Biochemist: The target is tRNA (guanine-N(7)-)-methyltransferase from Myxococcia: MTNAGLAEAADGRSVLRFEEYELPPGQIDLRATLGCTAPIDLDVGFGKGRSLLEWAALGRDGTLLGVEIRRGLVERAFERLGRAGAGGVRLLRGDFRAVVPRLVPGGLVRRCYLHFPDPWWKKRHRKRQVVSAPVVAELVRLLAPGGEVCVQTDVPERAEEFRAALAGAGLQERWWSDGGPGARPFDVRSNREVRCEAAGVPVYRMTFGKPPPEAGGPQAREEGRG

The starting minibinder is: MSDADVIPEEDVRAIRESDDLEEVVRAADEVEELYFNSDPERQRAIIRAVVDRGLVERFVEVLERYRLDREDREAFTFFIRMAAR

The predicted pose of the binder on its target:
Amino acid sequence: MTNAGLAEAADGRSVLRFEEYELPPGQIDLRATLGCTAPIDLDVGFGKGRSLLEWAALGRDGTLLGVEIRRGLVERAFERLGRAGAGGVRLLRGDFRAVVPRLVPGGLVRRCYLHFPDPWWKKRHRKRQVVSAPVVAELVRLLAPGGEVCVQTDVPERAEEFRAALAGAGLQERWWSDGGPGARPFDVRSNREVRCEAAGVPVYRMTFGKPPPEAGGPQAREEGRG
Amino acid sequence: MSDADVIPEEDVRAIRESDDLEEVVRAADEVEELYFNSDPERQRAIIRAVVDRGLVERFVEVLERYRLDREDREAFTFFIRMAAR
């Protein structure tokens, strides 16, 4: 199945996909270039795409942008979404670390999902991880006021590193879990998540929120004077 | 419970017989997706079919013969583990 970028399907419910190297250099406009409509959800490293299919099934307004570096995974996700008749999804094949500083405008992302964003488990591969201080700073820029980042991993020391990185970027921790399938702050499941649940492997989950701009100012509290 | 329709025949054949590693990986992923989209009774039937149709042996053979990255081997290791239970 070929994808003509922003080409619209005959029924208006097309899934679109993009190759990062085929886009013009410089900024990548979320709306004009990728065809997203606010509010935007972001799925970083979506893998085999279960989270994308579950997102589409929720019937939510706006657009999900999924970014995945492996071409074969993007192709499979595109095919699965097409078979399901899913819409409102945009797929970008590229390295998120290189893509994220180019994404504009900021302030449109309602929710960012980072499902199991682990490097290889050896320490020498840590510099390939997507959750680093520069990447997190770009995520904060992209988040709408009140928007949030949702992270899960099955590696406890990585969970602590992500927790510290998100807090260090000025996001507010809203939720933390080191348990199994109980109450969870996520509305979609990833492929690895369901496999961990079936195998009884603990999954560490967290959400962090971006404060509204007026929340930090005294003007937000002036109705409560007294 | 009938096992005849549990796993599409084309996926069984691709896993058992294909020399195209990418095709084997894709078929295994389709079976895993089917599993996780099924209720518990159908899930048990899928595991039974994975065992009875000789797919476990193929998953082991492929893992021993090729170095798959983590994403590609997940369905293989999952079914091997589930079959051992």

Structural biologist: All the structures and binding outcomes here are computed estimates, and none has been measured.

Biochemist: What does F36->M do, in the binder's helix 2?

Structural biologist: The modelled interaction gets weaker. F36 lies against the target's V194, R195 and A198 and makes a backbone hydrogen bond to its R50. Methionine keeps V194 and R195 but loses the rest, so the slimmer side chain seems to cover this patch less well. The parent stays.

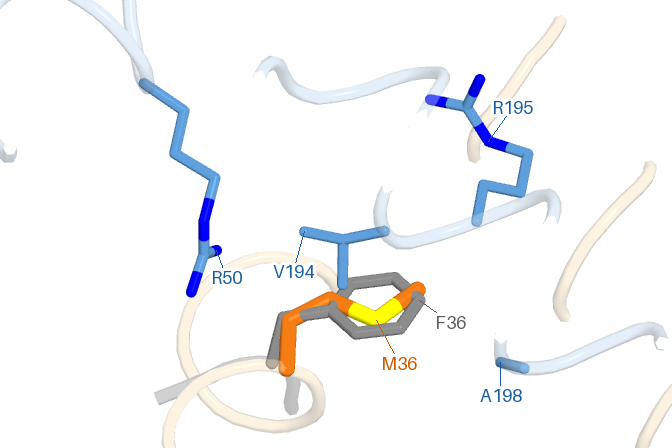
F36->M near target R50, V194, R195 and A198, with the old side chain gray, the new one orange and target residues blue. These views use one predicted model apiece and draw its polar contacts as dashes; some don't hold up in repeat predictions, and the text doesn't count them.

Biochemist: And E33->W in helix 2, A45->L in helix 3 and E74->A in helix 5?

Structural biologist: A predicted loss, so we drop them. E33 and E74 give up salt bridges to target R80 and R195. The binder docks differently, with W33 against target W121, R195 and neighbors, while position 45 has no steady contact either way. The new packing apparently cannot replace the charge pairs.

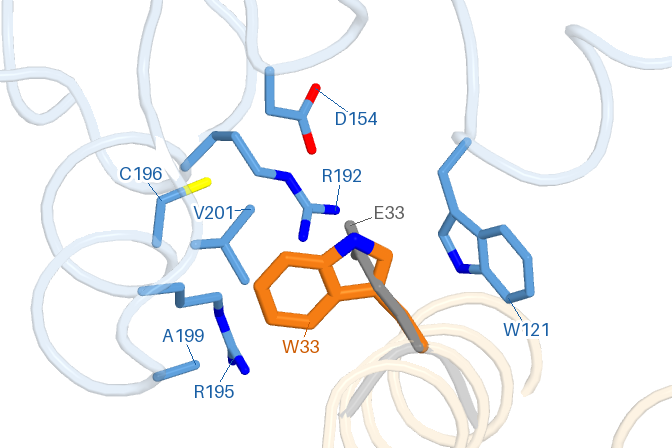
E33->W with target W121, R195, C196, A199 and V201.

Biochemist: How about D29->Q, D72->Q and R85->M?

Structural biologist: That mutant underperforms badly in silico, with no reliable docking, and is discarded. In the parent, D29 pairs with target K48 and R76, D72 with target R70 and R76, and R85 hydrogen-bonds to the backbone of target A198. Neutralizing both acids is the likely problem, though no mutation is isolated.

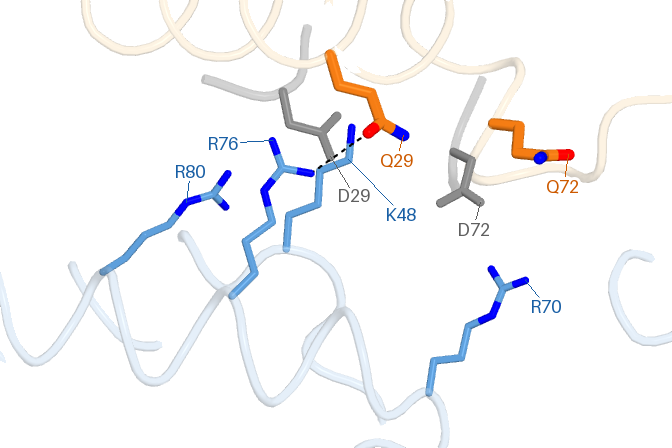
D29->Q and D72->Q with target K48, R70, R76 and R80.

Biochemist: What about A28->V, E33->D and R73->F?

Structural biologist: They are computed to be favorable and give us a new parent. The shorter D33 keeps the bridge to target R80, while positions 28 and 73 have no steady contact before or after. Binder V25 now meets target R76, and E71 pairs with target R195, although D72's bridge to target R70 and E71's backbone bond to target K48 go. I can't credit any single mutation.

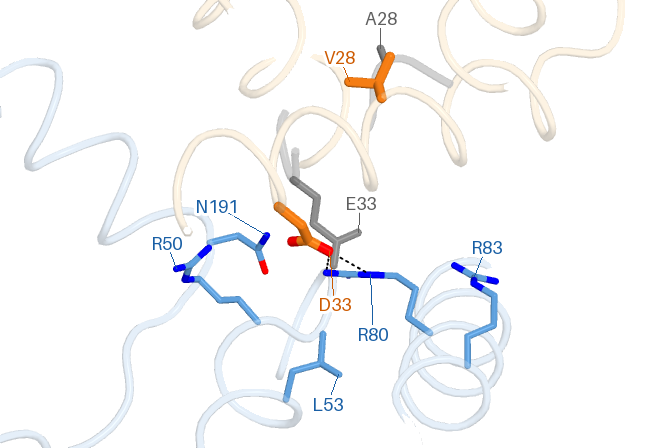
E33->D and A28->V with target R50, L53, R80 and R83.

Biochemist: Next, E71->P in helix 5 with R85->I at the C-terminus?

Structural biologist: A large predicted loss, so neither is kept. E71 sits against target K48 and L73 and bridges to R195, whereas proline only grazes the target's R70. I85 has no steady contact, and the binder shifts. Proline removes both a charge and a backbone NH, which may unsettle this region.

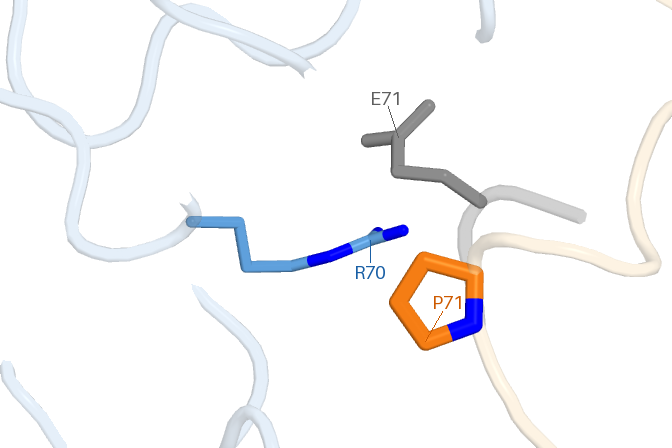
E71->P with target R70.

Biochemist: And V25->Y with R26->G, in helix 2?

Structural biologist: The modelled interaction gets much weaker, and we keep the parent. Both original residues rest on target R76, and R26 also pairs with target E79. The mutant has no dependable placement. Glycine removes that pair and tends to destabilize helices, and tyrosine may be too bulky.

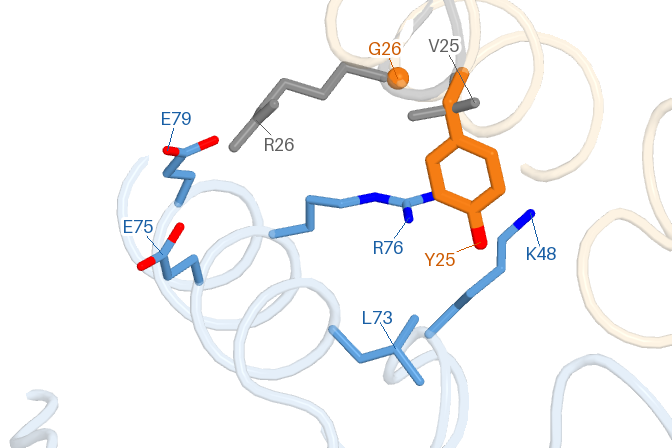
R26->G and V25->Y with target E75, R76 and E79.

Biochemist: What if F36->M comes with A75->S in helix 5?

Structural biologist: This pair outperforms in silico and becomes the parent. A75 only brushes target K48 and R195, but serine's hydroxyl can hydrogen-bond, and S75 bonds to both. M36 leaves target R195 and A198, lies against R50, N191 and V194, and makes a backbone bond to R189. Binder D33 adds a bridge to target R50. Since methionine alone lost in the earlier parent, I suspect that serine or the changed background matters.

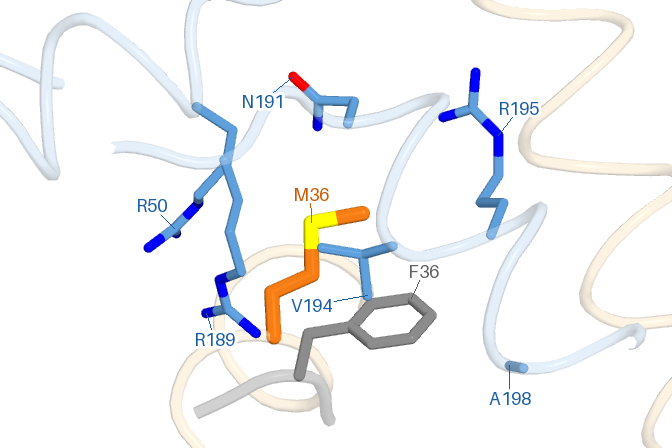
F36->M with target R50, R189, N191 and V194.

Biochemist: How do R70->Y and M82->V fare, both in helix 5?

Structural biologist: They are computed to be strongly unfavorable and are dropped. Binder R70 lies against target W120, despite the like charge of target R192 nearby, and M82 covers target A198. Valine may lack the reach, but the mutant cannot be placed with confidence, so the contacts don't settle it.

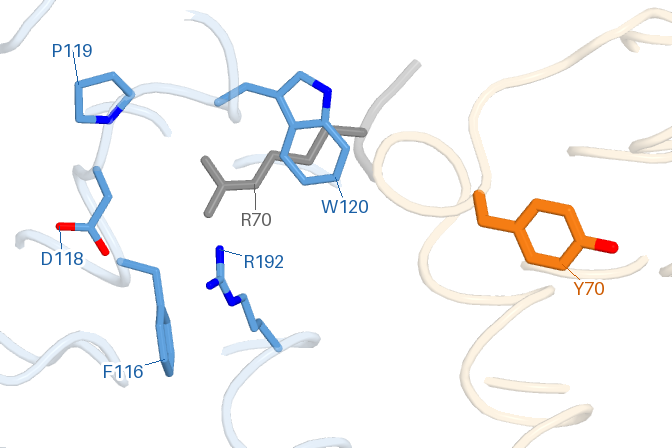
R70->Y with target D118, W120 and R192.

Biochemist: And R85->W alone?

Structural biologist: The prediction is essentially unchanged, so the parent stands. Arginine's hydrogen bond to the backbone of target A198 disappears, and tryptophan finds no lasting partner. That terminal bond seems to contribute little.

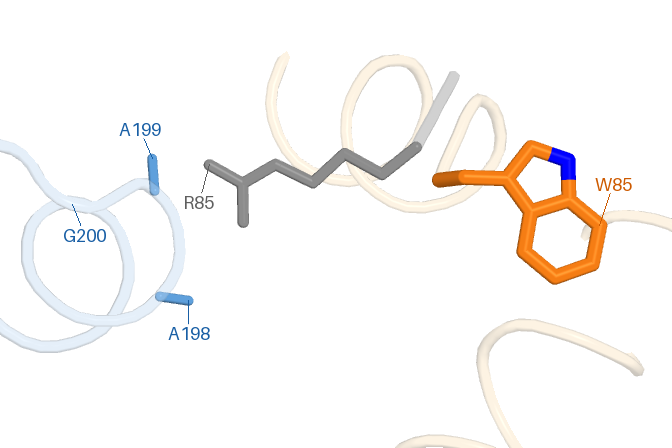
R85->W with target A198, A199 and G200.

Biochemist: What about E32->W, F78->S and M82->L?

Structural biologist: The predicted loss is large, with no credible pose, and we discard them. E32 bridges target K48 and R195, F78 lies over R195 and A198, and M82 also touches A198. Removing an acid and an aromatic ring together plausibly strips both kinds of contact from target R195.

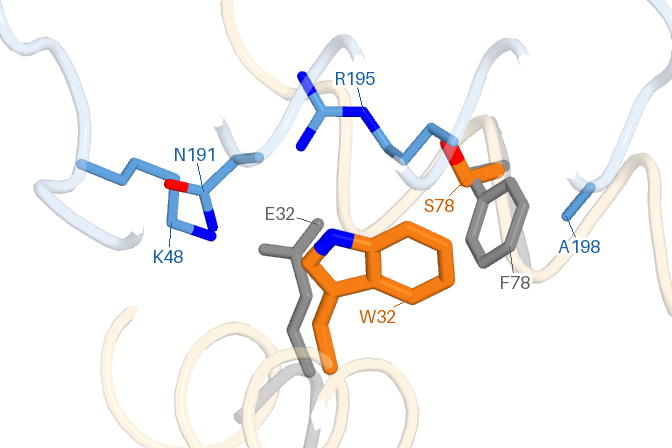
E32->W and F78->S with target K48, R195 and A198.

Biochemist: Then V25->Q with E74->Y?

Structural biologist: These underperform severely in silico and are not kept. The parent's V25 touches target R76, and E74 pairs with target R192 and R195, but the mutant has no trustworthy docking. Tyrosine cannot balance those arginines' charge, and the earlier mutant lacking E74 also lost, though neither isolates it.

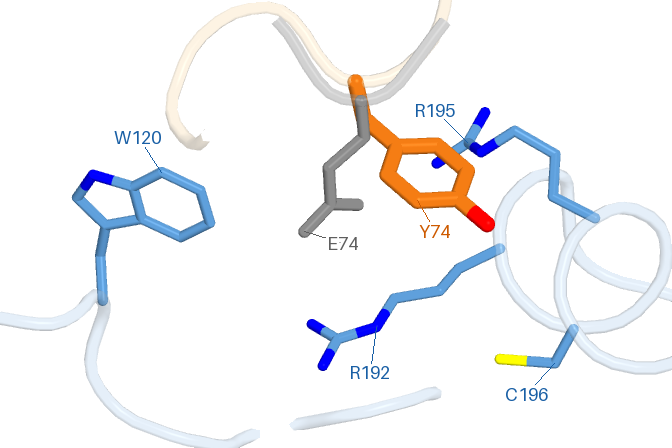
E74->Y with target W120, R192 and R195.

Biochemist: What does D72->W do in helix 5?

Structural biologist: The modelled interaction weakens, so aspartate stays. Tryptophan trades the bridge to target R76 for packing against target K48 and L73. Binder D33 also loses target R50, and binder R26 ends up close to the like charge of R76. Charge pairing seems worth more here than added surface.

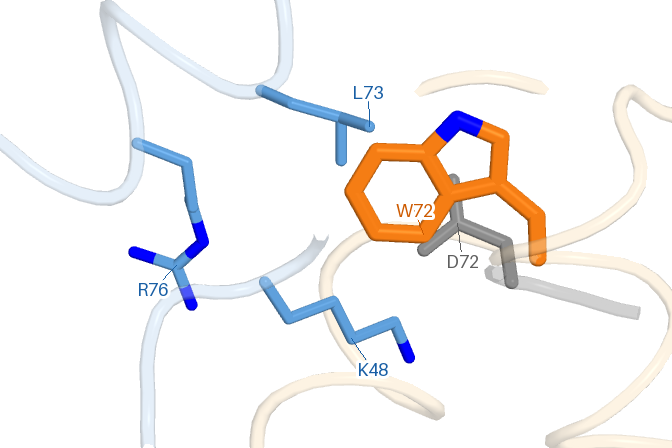
D72->W with target K48, L73 and R76.

Biochemist: And D33->R with F73->D?

Structural biologist: They are computed to be highly unfavorable, with no convincing pose, and the parent holds. D33 pairs with target R50 and R80, so arginine would probably be repelled there. F73 has no steady target contact, but its replacement could still contribute.

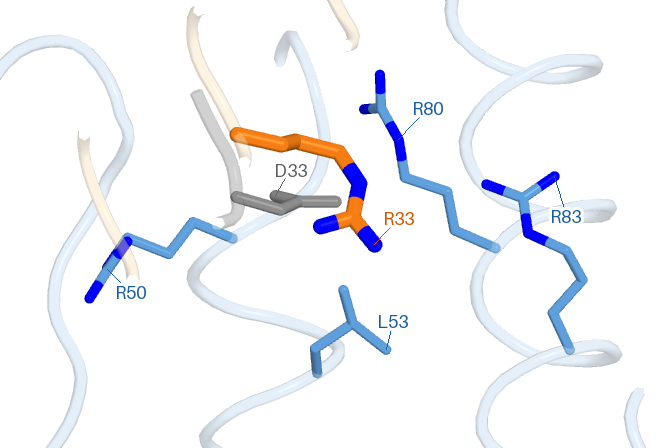
D33->R with target R50, R80 and R83.

Biochemist: What about E71->D by itself?

Structural biologist: A predicted loss, so we keep glutamate. Aspartate still touches target K48 and L73, but loses G47 and pairs with target R70 instead of R195. Binder M36 also loses its backbone bond to target R189. The longer acid's reach appears to matter.

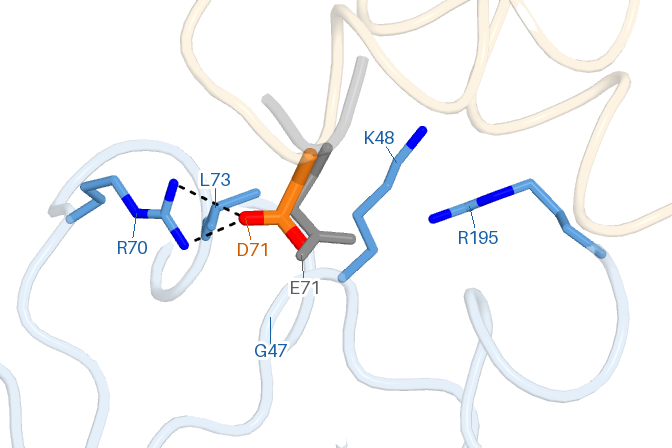
E71->D with target G47, K48, R70, L73 and R195.

Biochemist: And V25->W alone?

Structural biologist: The modelled interaction becomes far weaker, and valine stays. It fits against target R76, whereas the tryptophan mutant finds no reliable placement. The tyrosine and glutamine mutants also lost, albeit with other mutations, so this spot seems to suit a compact, nonpolar side chain.

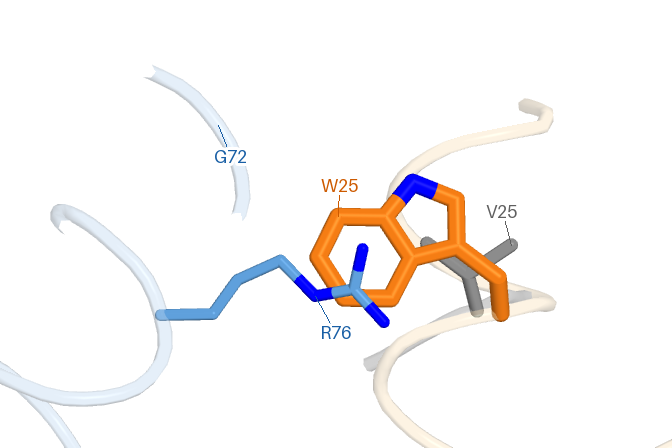
V25->W with target G72 and R76.

Biochemist: How does F78->M do?

Structural biologist: It underperforms in silico and is dropped. Methionine touches the same target residues, R195 and A198, so the contacts alone don't explain it. A flat, rigid ring may lie against arginine better than a flexible chain does.

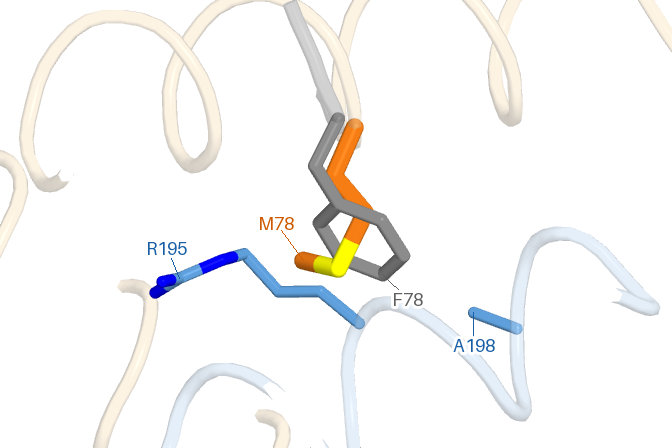
F78->M with target R195 and A198.

Biochemist: What about N37->V in helix 2?

Structural biologist: A predicted gain, making this the parent. Asparagine hydrogen-bonds to target R50, while valine only skims target R50 and R189. The contacts offer no clear reason for the improvement, but that hydrogen bond appears dispensable.

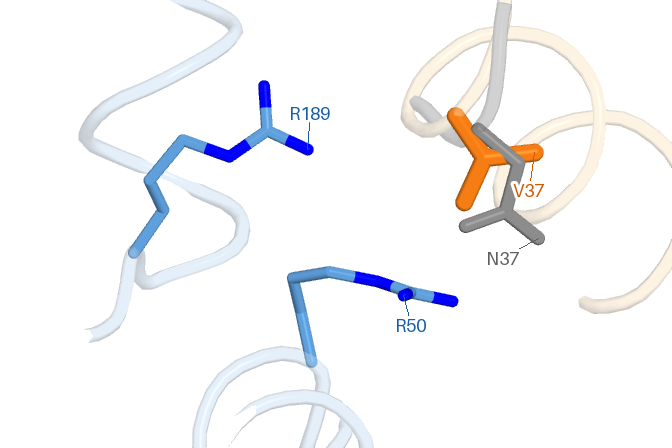
N37->V with target R50 and R189.

Biochemist: And E30->F, D33->N and F78->M together?

Structural biologist: They are computed to be very unfavorable, leave the docking uncertain and are discarded. E30 pairs with target R83, and D33 with target R50 and R80. Neutralizing both probably compounds the cost that F78->M shows alone.

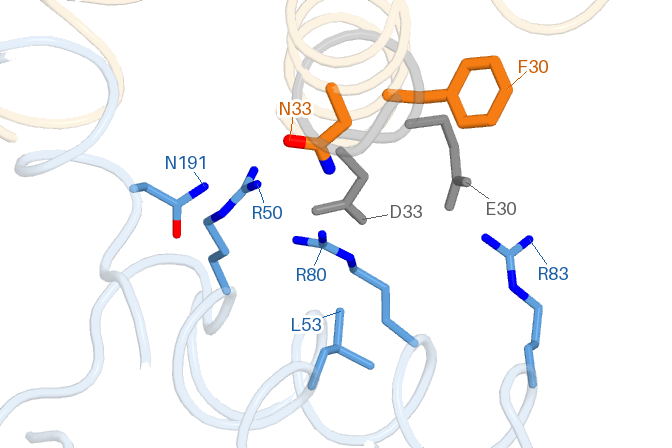
D33->N and E30->F with target R50, R80 and R83.

Biochemist: Which design comes out best overall?

Structural biologist: The one carrying A28->V, E33->D, F36->M, N37->V, R73->F and A75->S. It far outperforms the start in silico, with a confidently predicted interface: MSDADVIPEEDVRAIRESDDLEEVVRAVDEVEDLYMVSDPERQRAIIRAVVDRGLVERFVEVLERYRLDREDFESFTFFIRMAAR

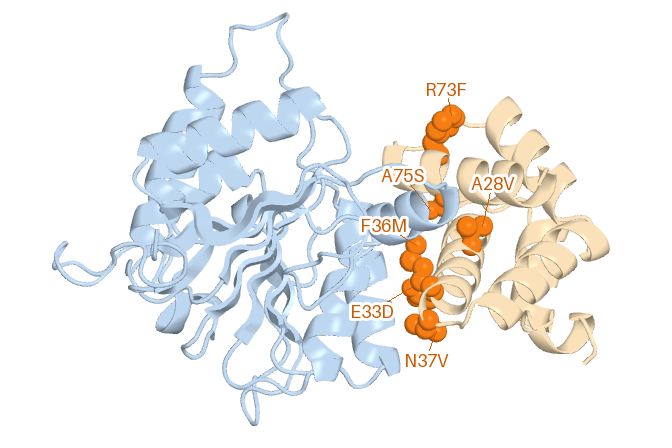
The final complex, with the target pale blue, the binder pale orange and side chains that differ from the start as orange spheres.

Biochemist: So what does this target want from a binder?

Structural biologist: The predictions favor acids on helices 2 and 5, facing its many basic residues. Binder D29 and D72 pair with target K48 and R76, E32 with K48 and R195, E30 with R83, and D33 with R50 and R80. Binder E71 reaches target R195, where glutamate beats aspartate, and E74 meets R192 and R195. Conversely, binder R26 and R70 pair with target E79 and D118.

Around those charges, the favored design has a compact V25 against target R76, M36 against R50, N191 and V194, and a small hydroxyl at S75 for K48. Aromatic F78 covers target R195 and A198, helped by M82 at A198. Positions 37 and 85 don't seem to need their hydrogen bonds. The predictions argue against bulk at 25 or 72 and, mostly from combined mutations, against neutralizing or reversing the acids or putting proline or glycine into the contacting helices.